Variants of a nanobody against a HIT domain-containing protein

The target is a HIT domain-containing protein from Actinomycetes: MCTADRPDESDAGLRVFAGDFTDAYLARRALVRGYVVVVWRGRHVVEPHHLTADEAVEYNTDVLHVGRGVKGHFRPLKINYQTLGNRMPHLHTHVTPRYRDDPAPGAPLPDGPNRPVPERQWRADAQALRLRLGFKNS

The starting nanobody, numbered sequentially rather than by an antibody scheme: EVQLVESGGGLVQPGRSLTLSCAASGFTFGIYSMGWYRQAPGKQRELVAAIYYGNTYYADSVKGRFTISRDNAKNSIYLQMNSLRPEDTALYYCAAYSFVTLETYWGQGTQVTVSS

Backbone model:
Amino acid sequence: MCTADRPDESDAGLRVFAGDFTDAYLARRALVRGYVVVVWRGRHVVEPHHLTADEAVEYNTDVLHVGRGVKGHFRPLKINYQTLGNRMPHLHTHVTPRYRDDPAPGAPLPDGPNRPVPERQWRADAQALRLRLGFKNS
Amino acid sequence: EVQLVESGGGLVQPGRSLTLSCAASGFTFGIYSMGWYRQAPGKQRELVAAIYYGNTYYADSVKGRFTISRDNAKNSIYLQMNSLRPEDTALYYCAAYSFVTLETYWGQGTQVTVSS
């Protein structure tokens, strides 16, 4: 896998964690503040059950690590973890904090419309997450 | 702004080849999945091929005949379409999907018509 395709910053997200086979990004535009996506970056894998046992341990350890950081920083009521892939058949997991006043209390978040997080907040949240997750970027 | 511009469509005979091109701008290439979708009249838009993190995906109907590729220096993707069949006739769209925001950006489309 080419590491040049794994930037720390893009128009869509700021990388807040990188494992051996994962990247986690804090979304620039989302339905809720603190929306993070963990992307598998190993060999092509569509379904989580296609991972080897060792890969599954590593992937899920990283997902849970990200979830703990999101919980600690944003202090939501709950974290939702969703591994779907209906639009793009490549393994990724949404790690979404849920708040009392979010768009769908008591239910899964719907599809958009996404809204930009104010840039200063987005960058401050990313830096706080990086610190909590033990992630240094260059 | 994300912008996607397709080119290379046209009228070709069955069994021939075409190459579609898509020039992209306004985003960081590496965290998007880039791909080609197509839509025939009266049908739903379908994913034909995608490229992301050095991996590729192909719909079963085109596997072995179509090849997606990426040129990072030109910020472009391509679809090489070989052994074209009448059922490949469709409007072909370049698309960029963000795993992070879950948003899809679309080009205007380029028409491919496979007919005698």

Every structure and shift in binding here is computed, and none has been checked by measurement.

In the binder, S33 in CDR1 rests against target M88, and Y53 in CDR2 against target M1 and D5. Gain, loss or no change from S33K/Y53V?

Result: A large predicted loss. The variant cannot be placed reliably on the target. A long, charged lysine may fit poorly beside methionine, but either change could be responsible.

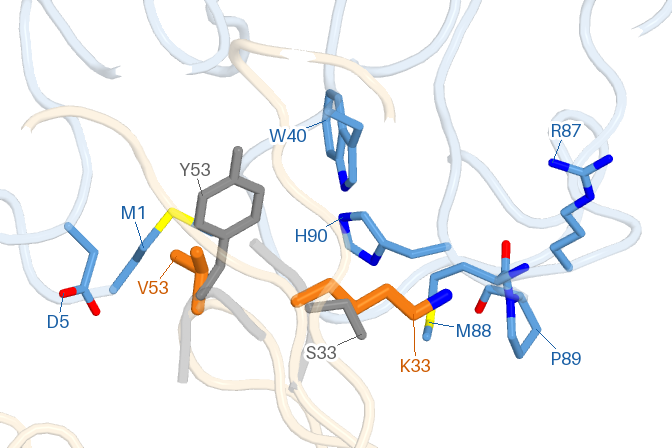
S33K/Y53V laid onto the earlier pose, with old side chains gray, new ones orange and target residues, including M1, D5 and M88, blue. Only one of the repeated predictions is pictured each time, with dashes for its possible hydrogen bonds; the text goes by what most predictions agree on, which may be fewer bonds.

G30 in CDR1 grazes target D5, while Y52 in CDR2 leans on target H90. Does G30S/Y52F disrupt the binder's association with the target?

Result: No, association is predicted to be promoted. S30 settles against target D5, and F52 meets target H44, M88 and H90. Serine offers more surface than glycine, and a ring without its hydroxyl may better suit the methionine. Both changes enter the parent sequence, the best design so far.

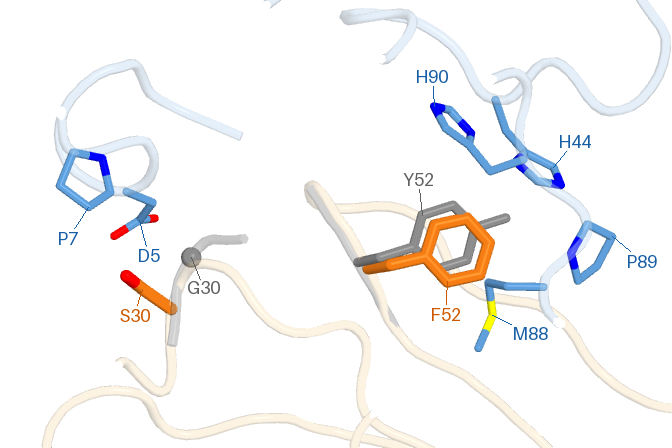
G30S/Y52F with target D5, H44, M88 and H90.

L102 in CDR3 touches target Y35 and H94, and its backbone hydrogen-bonds to target R87. Does L102Q improve binding?

Result: Yes, in the prediction. Glutamine keeps those contacts and adds a hydrogen bond to target Y35, which leucine's side chain cannot make and which probably explains the gain. Q102 is carried forward.

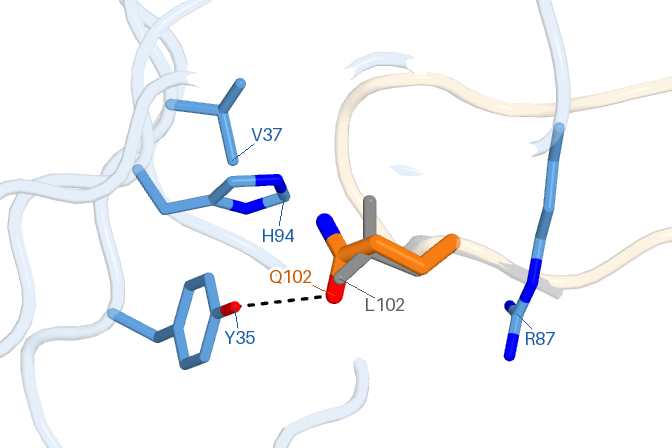
L102Q among target Y35, R87 and H94.

I31 in CDR1 lies against target S10 and Y25, and binder Y53 now against target R6. What's I31Q/Y53M likely to do to binding?

Result: Likely nothing much, so the parent sequence stays. Q31 trades target Y25 for P7, M53 still meets target R6, and binder Y32 loses target A12. These shifts may roughly balance.

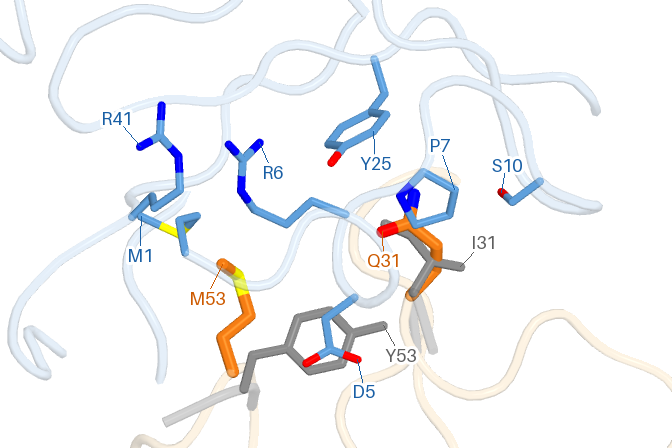
I31Q/Y53M near target R6, P7, S10 and Y25.

Binder F52 contacts target M88 and H90, with Y53 on target R6. What is the net effect when the parent sequence becomes the F52H/Y53R variant?

Result: A net loss in predicted binding. The more polar H52 gives up target M88. R53 forms a salt bridge with target D23 but also approaches the positive target R41. Repulsion and the lost hydrophobic contact may outweigh the new bridge.

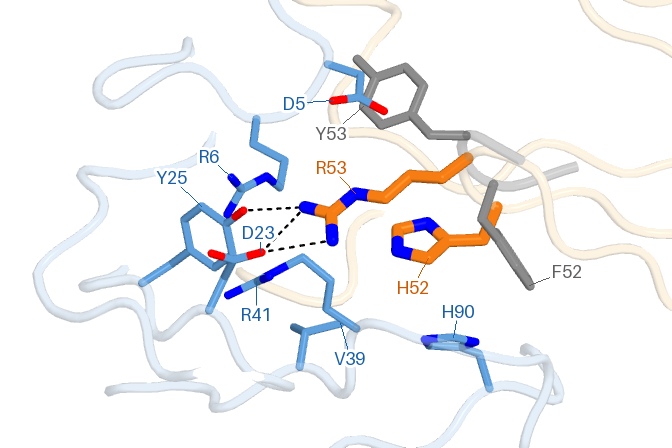
F52H/Y53R with target R6, D23, R41 and H90.

F27 in CDR1 only brushes target D11, whereas Y97 in CDR3 lies against target R87 and M88. Gain, loss or no change from F27Y/Y97F?

Result: A predicted loss. Both rings keep their contacts, leaving no clear local explanation. Elsewhere, binder Q102 and E103 lose close contact with target Y35 and R29, respectively, perhaps because CDR3 shifts.

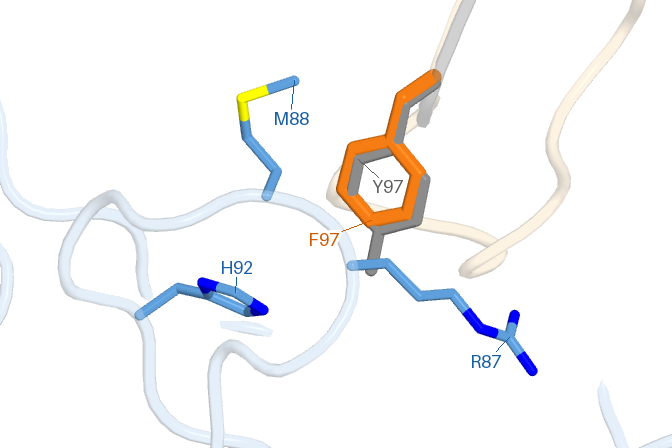
Y97F beside target R87, M88 and H92.

In CDR2, Y53 rests on target R6 and T56 skims target H44. Does Y53K/T56N disrupt association?

Result: Yes, modelled association weakens. K53 keeps target R6 and hydrogen-bonds to the backbone of target D5, while N56 remains peripheral. Binder E103 fits less closely against target R29. Placing lysine beside an arginine may cost more than the hydrogen bond returns.

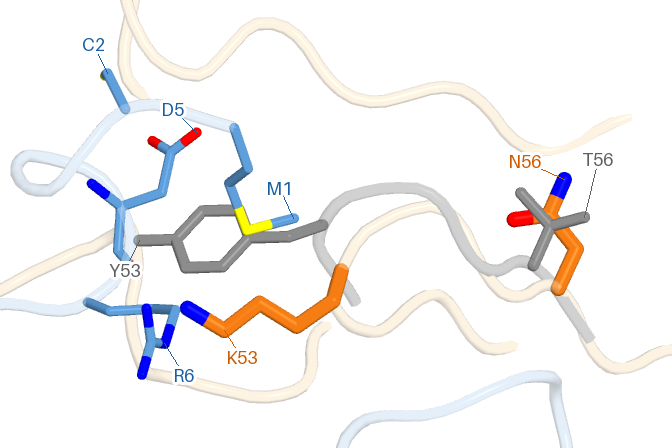
Y53K/T56N with target D5 and R6.

N55 in CDR2 touches target H44 and hydrogen-bonds to the target backbone at G42 and H44. Binder Y97 covers target R87 and M88. Does N55E/Y97D improve binding?

Result: No, predicted binding is far worse. E55 exchanges the backbone bonds for one to target H90, and D97 keeps only target M88. Binder N72 loses a hydrogen bond to target D5, and Q102 loosens from target Y35. Replacing a broad ring with a small acid beside methionine is plausibly costly, though neither change is tested alone.

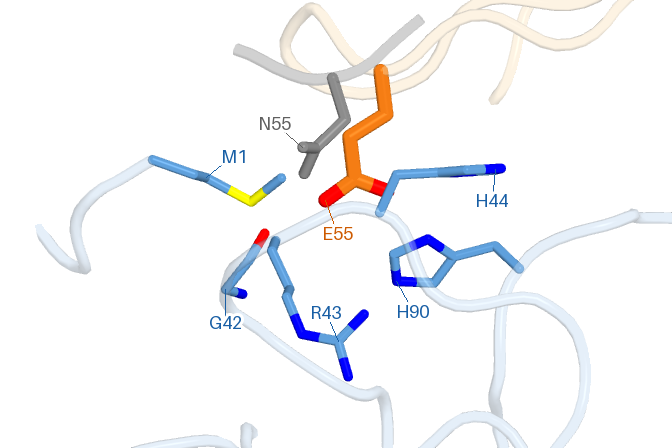
N55E near target G42, H44 and H90.

Close to N55 and its bonds to the target backbone, Y57 in CDR2 sits against target H44 and P89. What's N55F/Y57R likely to do to binding?

Result: Likely enhance it. F55 retains target H44 without the hydrogen bonds. R57 touches target P89 and donates a hydrogen bond to the backbone of target R87, possibly a better anchor. Binder F99 gains target Y25 and V37 while leaving H90, and binder L47 and A50 release target P89 and M88. Both changes join the parent sequence.

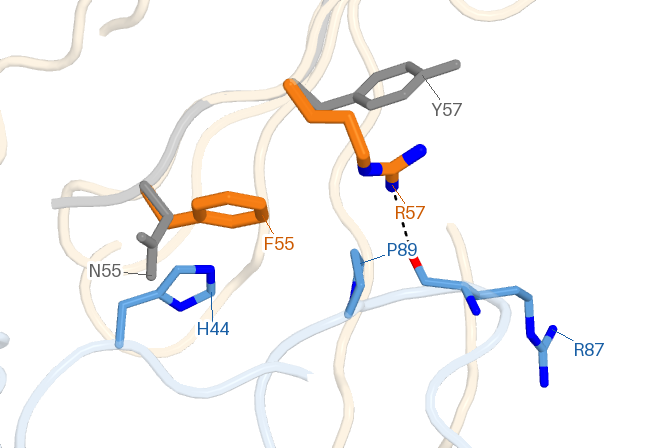
N55F/Y57R with target H44, R87 and P89, the old binder laid onto the new pose.

Binder S33 adjoins target M88, and R57 holds target R87 and P89. What is the net effect of making the S33T/R57K variant?

Result: A net loss in computed binding. T33 still meets target M88, but K57 finds no lasting partner. Binder F55 gains target P89, while S30 and I31 lose target D5 and S10. Lysine may lack the reach and bonding geometry of arginine, although threonine could contribute too.

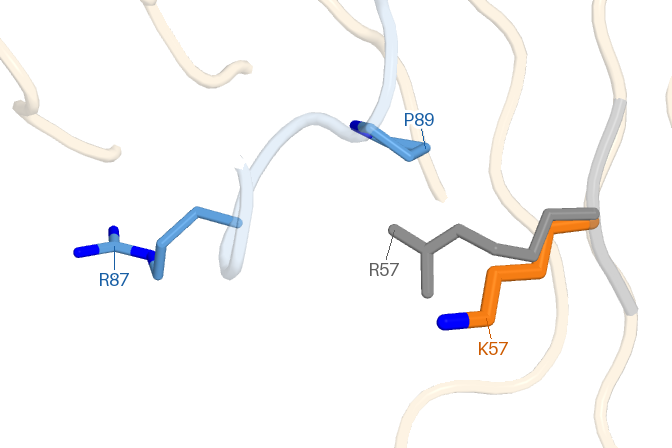
R57K beside target R87 and P89.

T28 in CDR1 touches target S10 and hydrogen-bonds with target D11 through side chain and backbone. E103 in CDR3 forms a salt bridge with target R29. Gain, loss or no change from T28R/E103T?

Result: A large predicted loss, with no dependable bound arrangement. The pair removes a compact hydrogen-bonding side chain and a complementary charge, probably undermining two loops at once.

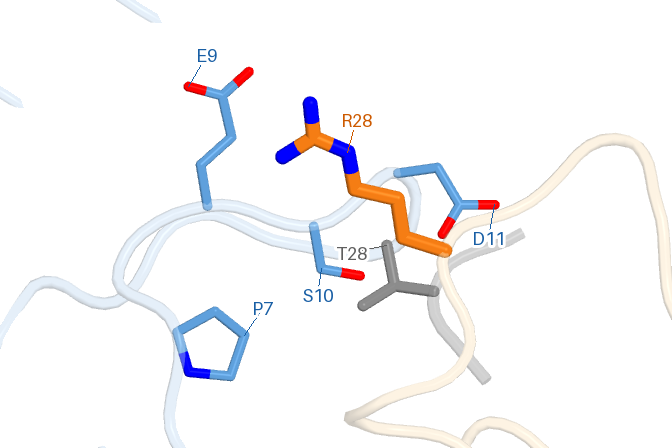
T28R near target E9, S10 and D11.

Binder F27 makes only glancing contact with target D11. Does F27P disrupt association?

Result: Yes, association is predicted to suffer. P27 has no persistent contact, and its neighbor T28 loses target S10 and the backbone-mediated bonds with target D11. Proline restricts the backbone, so it probably bends CDR1 out of position.

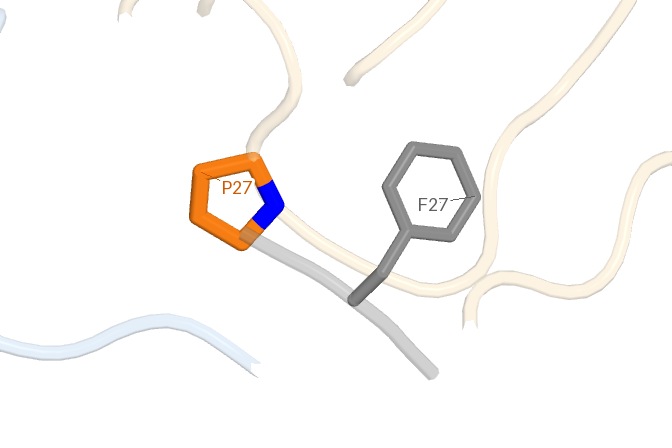
F27P, the old binder laid onto the new pose, with no target residue near enough to draw.

Binder F55 leans on target H44. Does restoring asparagine with F55N improve binding?

Result: No, the prediction is roughly neutral, and F55 stays. N55 also contacts target H44, while binder S30 slips from target D5. The ring appears dispensable, suggesting that Y57R supplies most of the earlier paired gain.

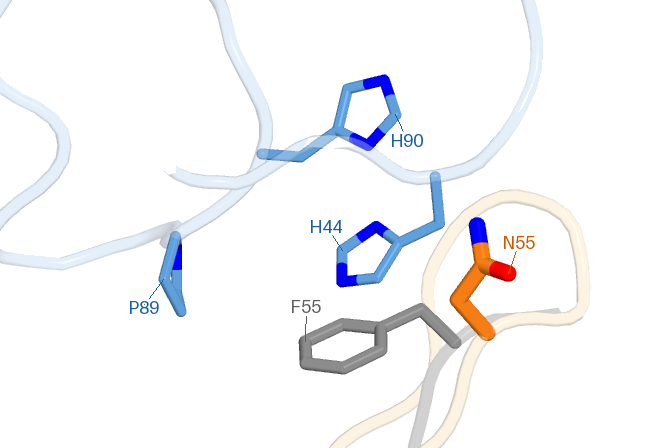
F55N with target H44, P89 and H90.

Y32 in CDR1 lies over target D11 and A12 and hydrogen-bonds to that aspartate, while binder F55 meets target H44. What's Y32P/F55Y likely to do to binding?

Result: Likely diminish it greatly. No trustworthy placement emerges. Proline is the stronger suspect, since it removes both ring and hydroxyl and constrains the loop, but its effect is not isolated.

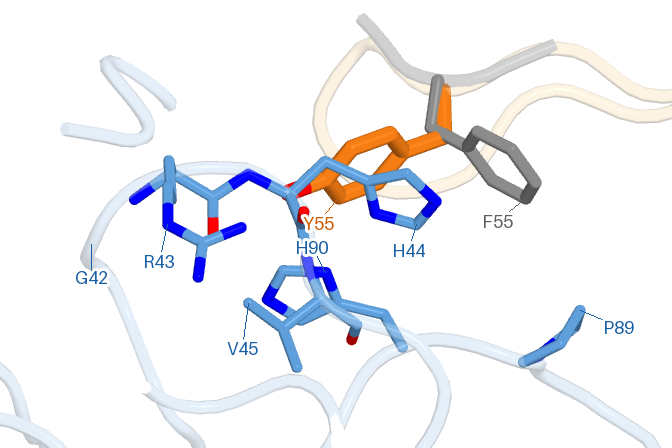
F55Y laid onto the earlier pose, near target G42, H44 and P89.

Binder F27 brushes target D11, and S98 in CDR3 scarcely reaches target A12. What is the net effect of making the F27Y/S98V variant?

Result: A large net loss in predicted binding. Y27 skims target E9, S10 and D11, and V98 still only grazes target A12. Yet binder T28 loses its backbone-mediated bonds with target D11, and I31 loses target S10. Added bulk may distort the loops. Both variants containing F27Y fare worse, but each carries a second change.

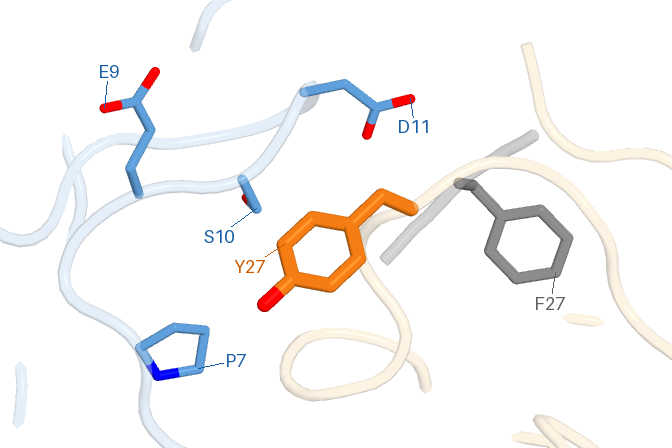
F27Y beside target E9, S10 and D11.

The best design carries G30S/Y52F/N55F/Y57R/L102Q and is predicted to bind far better than the start, with a confidently modelled interface: EVQLVESGGGLVQPGRSLTLSCAASGFTFSIYSMGWYRQAPGKQRELVAAIFYGFTRYADSVKGRFTISRDNAKNSIYLQMNSLRPEDTALYYCAAYSFVTQETYWGQGTQVTVSS

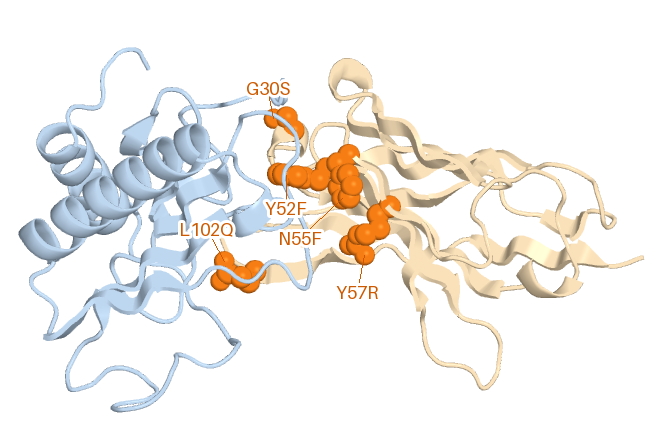
The whole final complex, target pale blue and binder pale orange, with side chains that differ from the start as orange spheres.

So what does this target want? In CDR1, the predictions favor hydrogen-bonding T28 and Y32 around target D11, with small serines at 30 and 33. In CDR2, they favor a nonpolar ring at 52 against target M88 and H90, and arginine at 57 reaching the backbone of target R87. Position 55 accepts phenylalanine or asparagine.

In CDR3, they favor an amide at 102 for target Y35, the only gain traced to a single change. They also favor keeping aromatic Y97 against target R87 and M88, and acidic E103 opposite target R29. Binder F99 and V100 cover a hydrophobic patch including target Y25, A27, V37 and V39, though neither is varied here.

The predictions argue against proline at 27 and, less directly because the changes come in pairs, against proline at 32, charge at 33 or 97, positive charge at 28 or 53, and extra bulk at 27 or 98.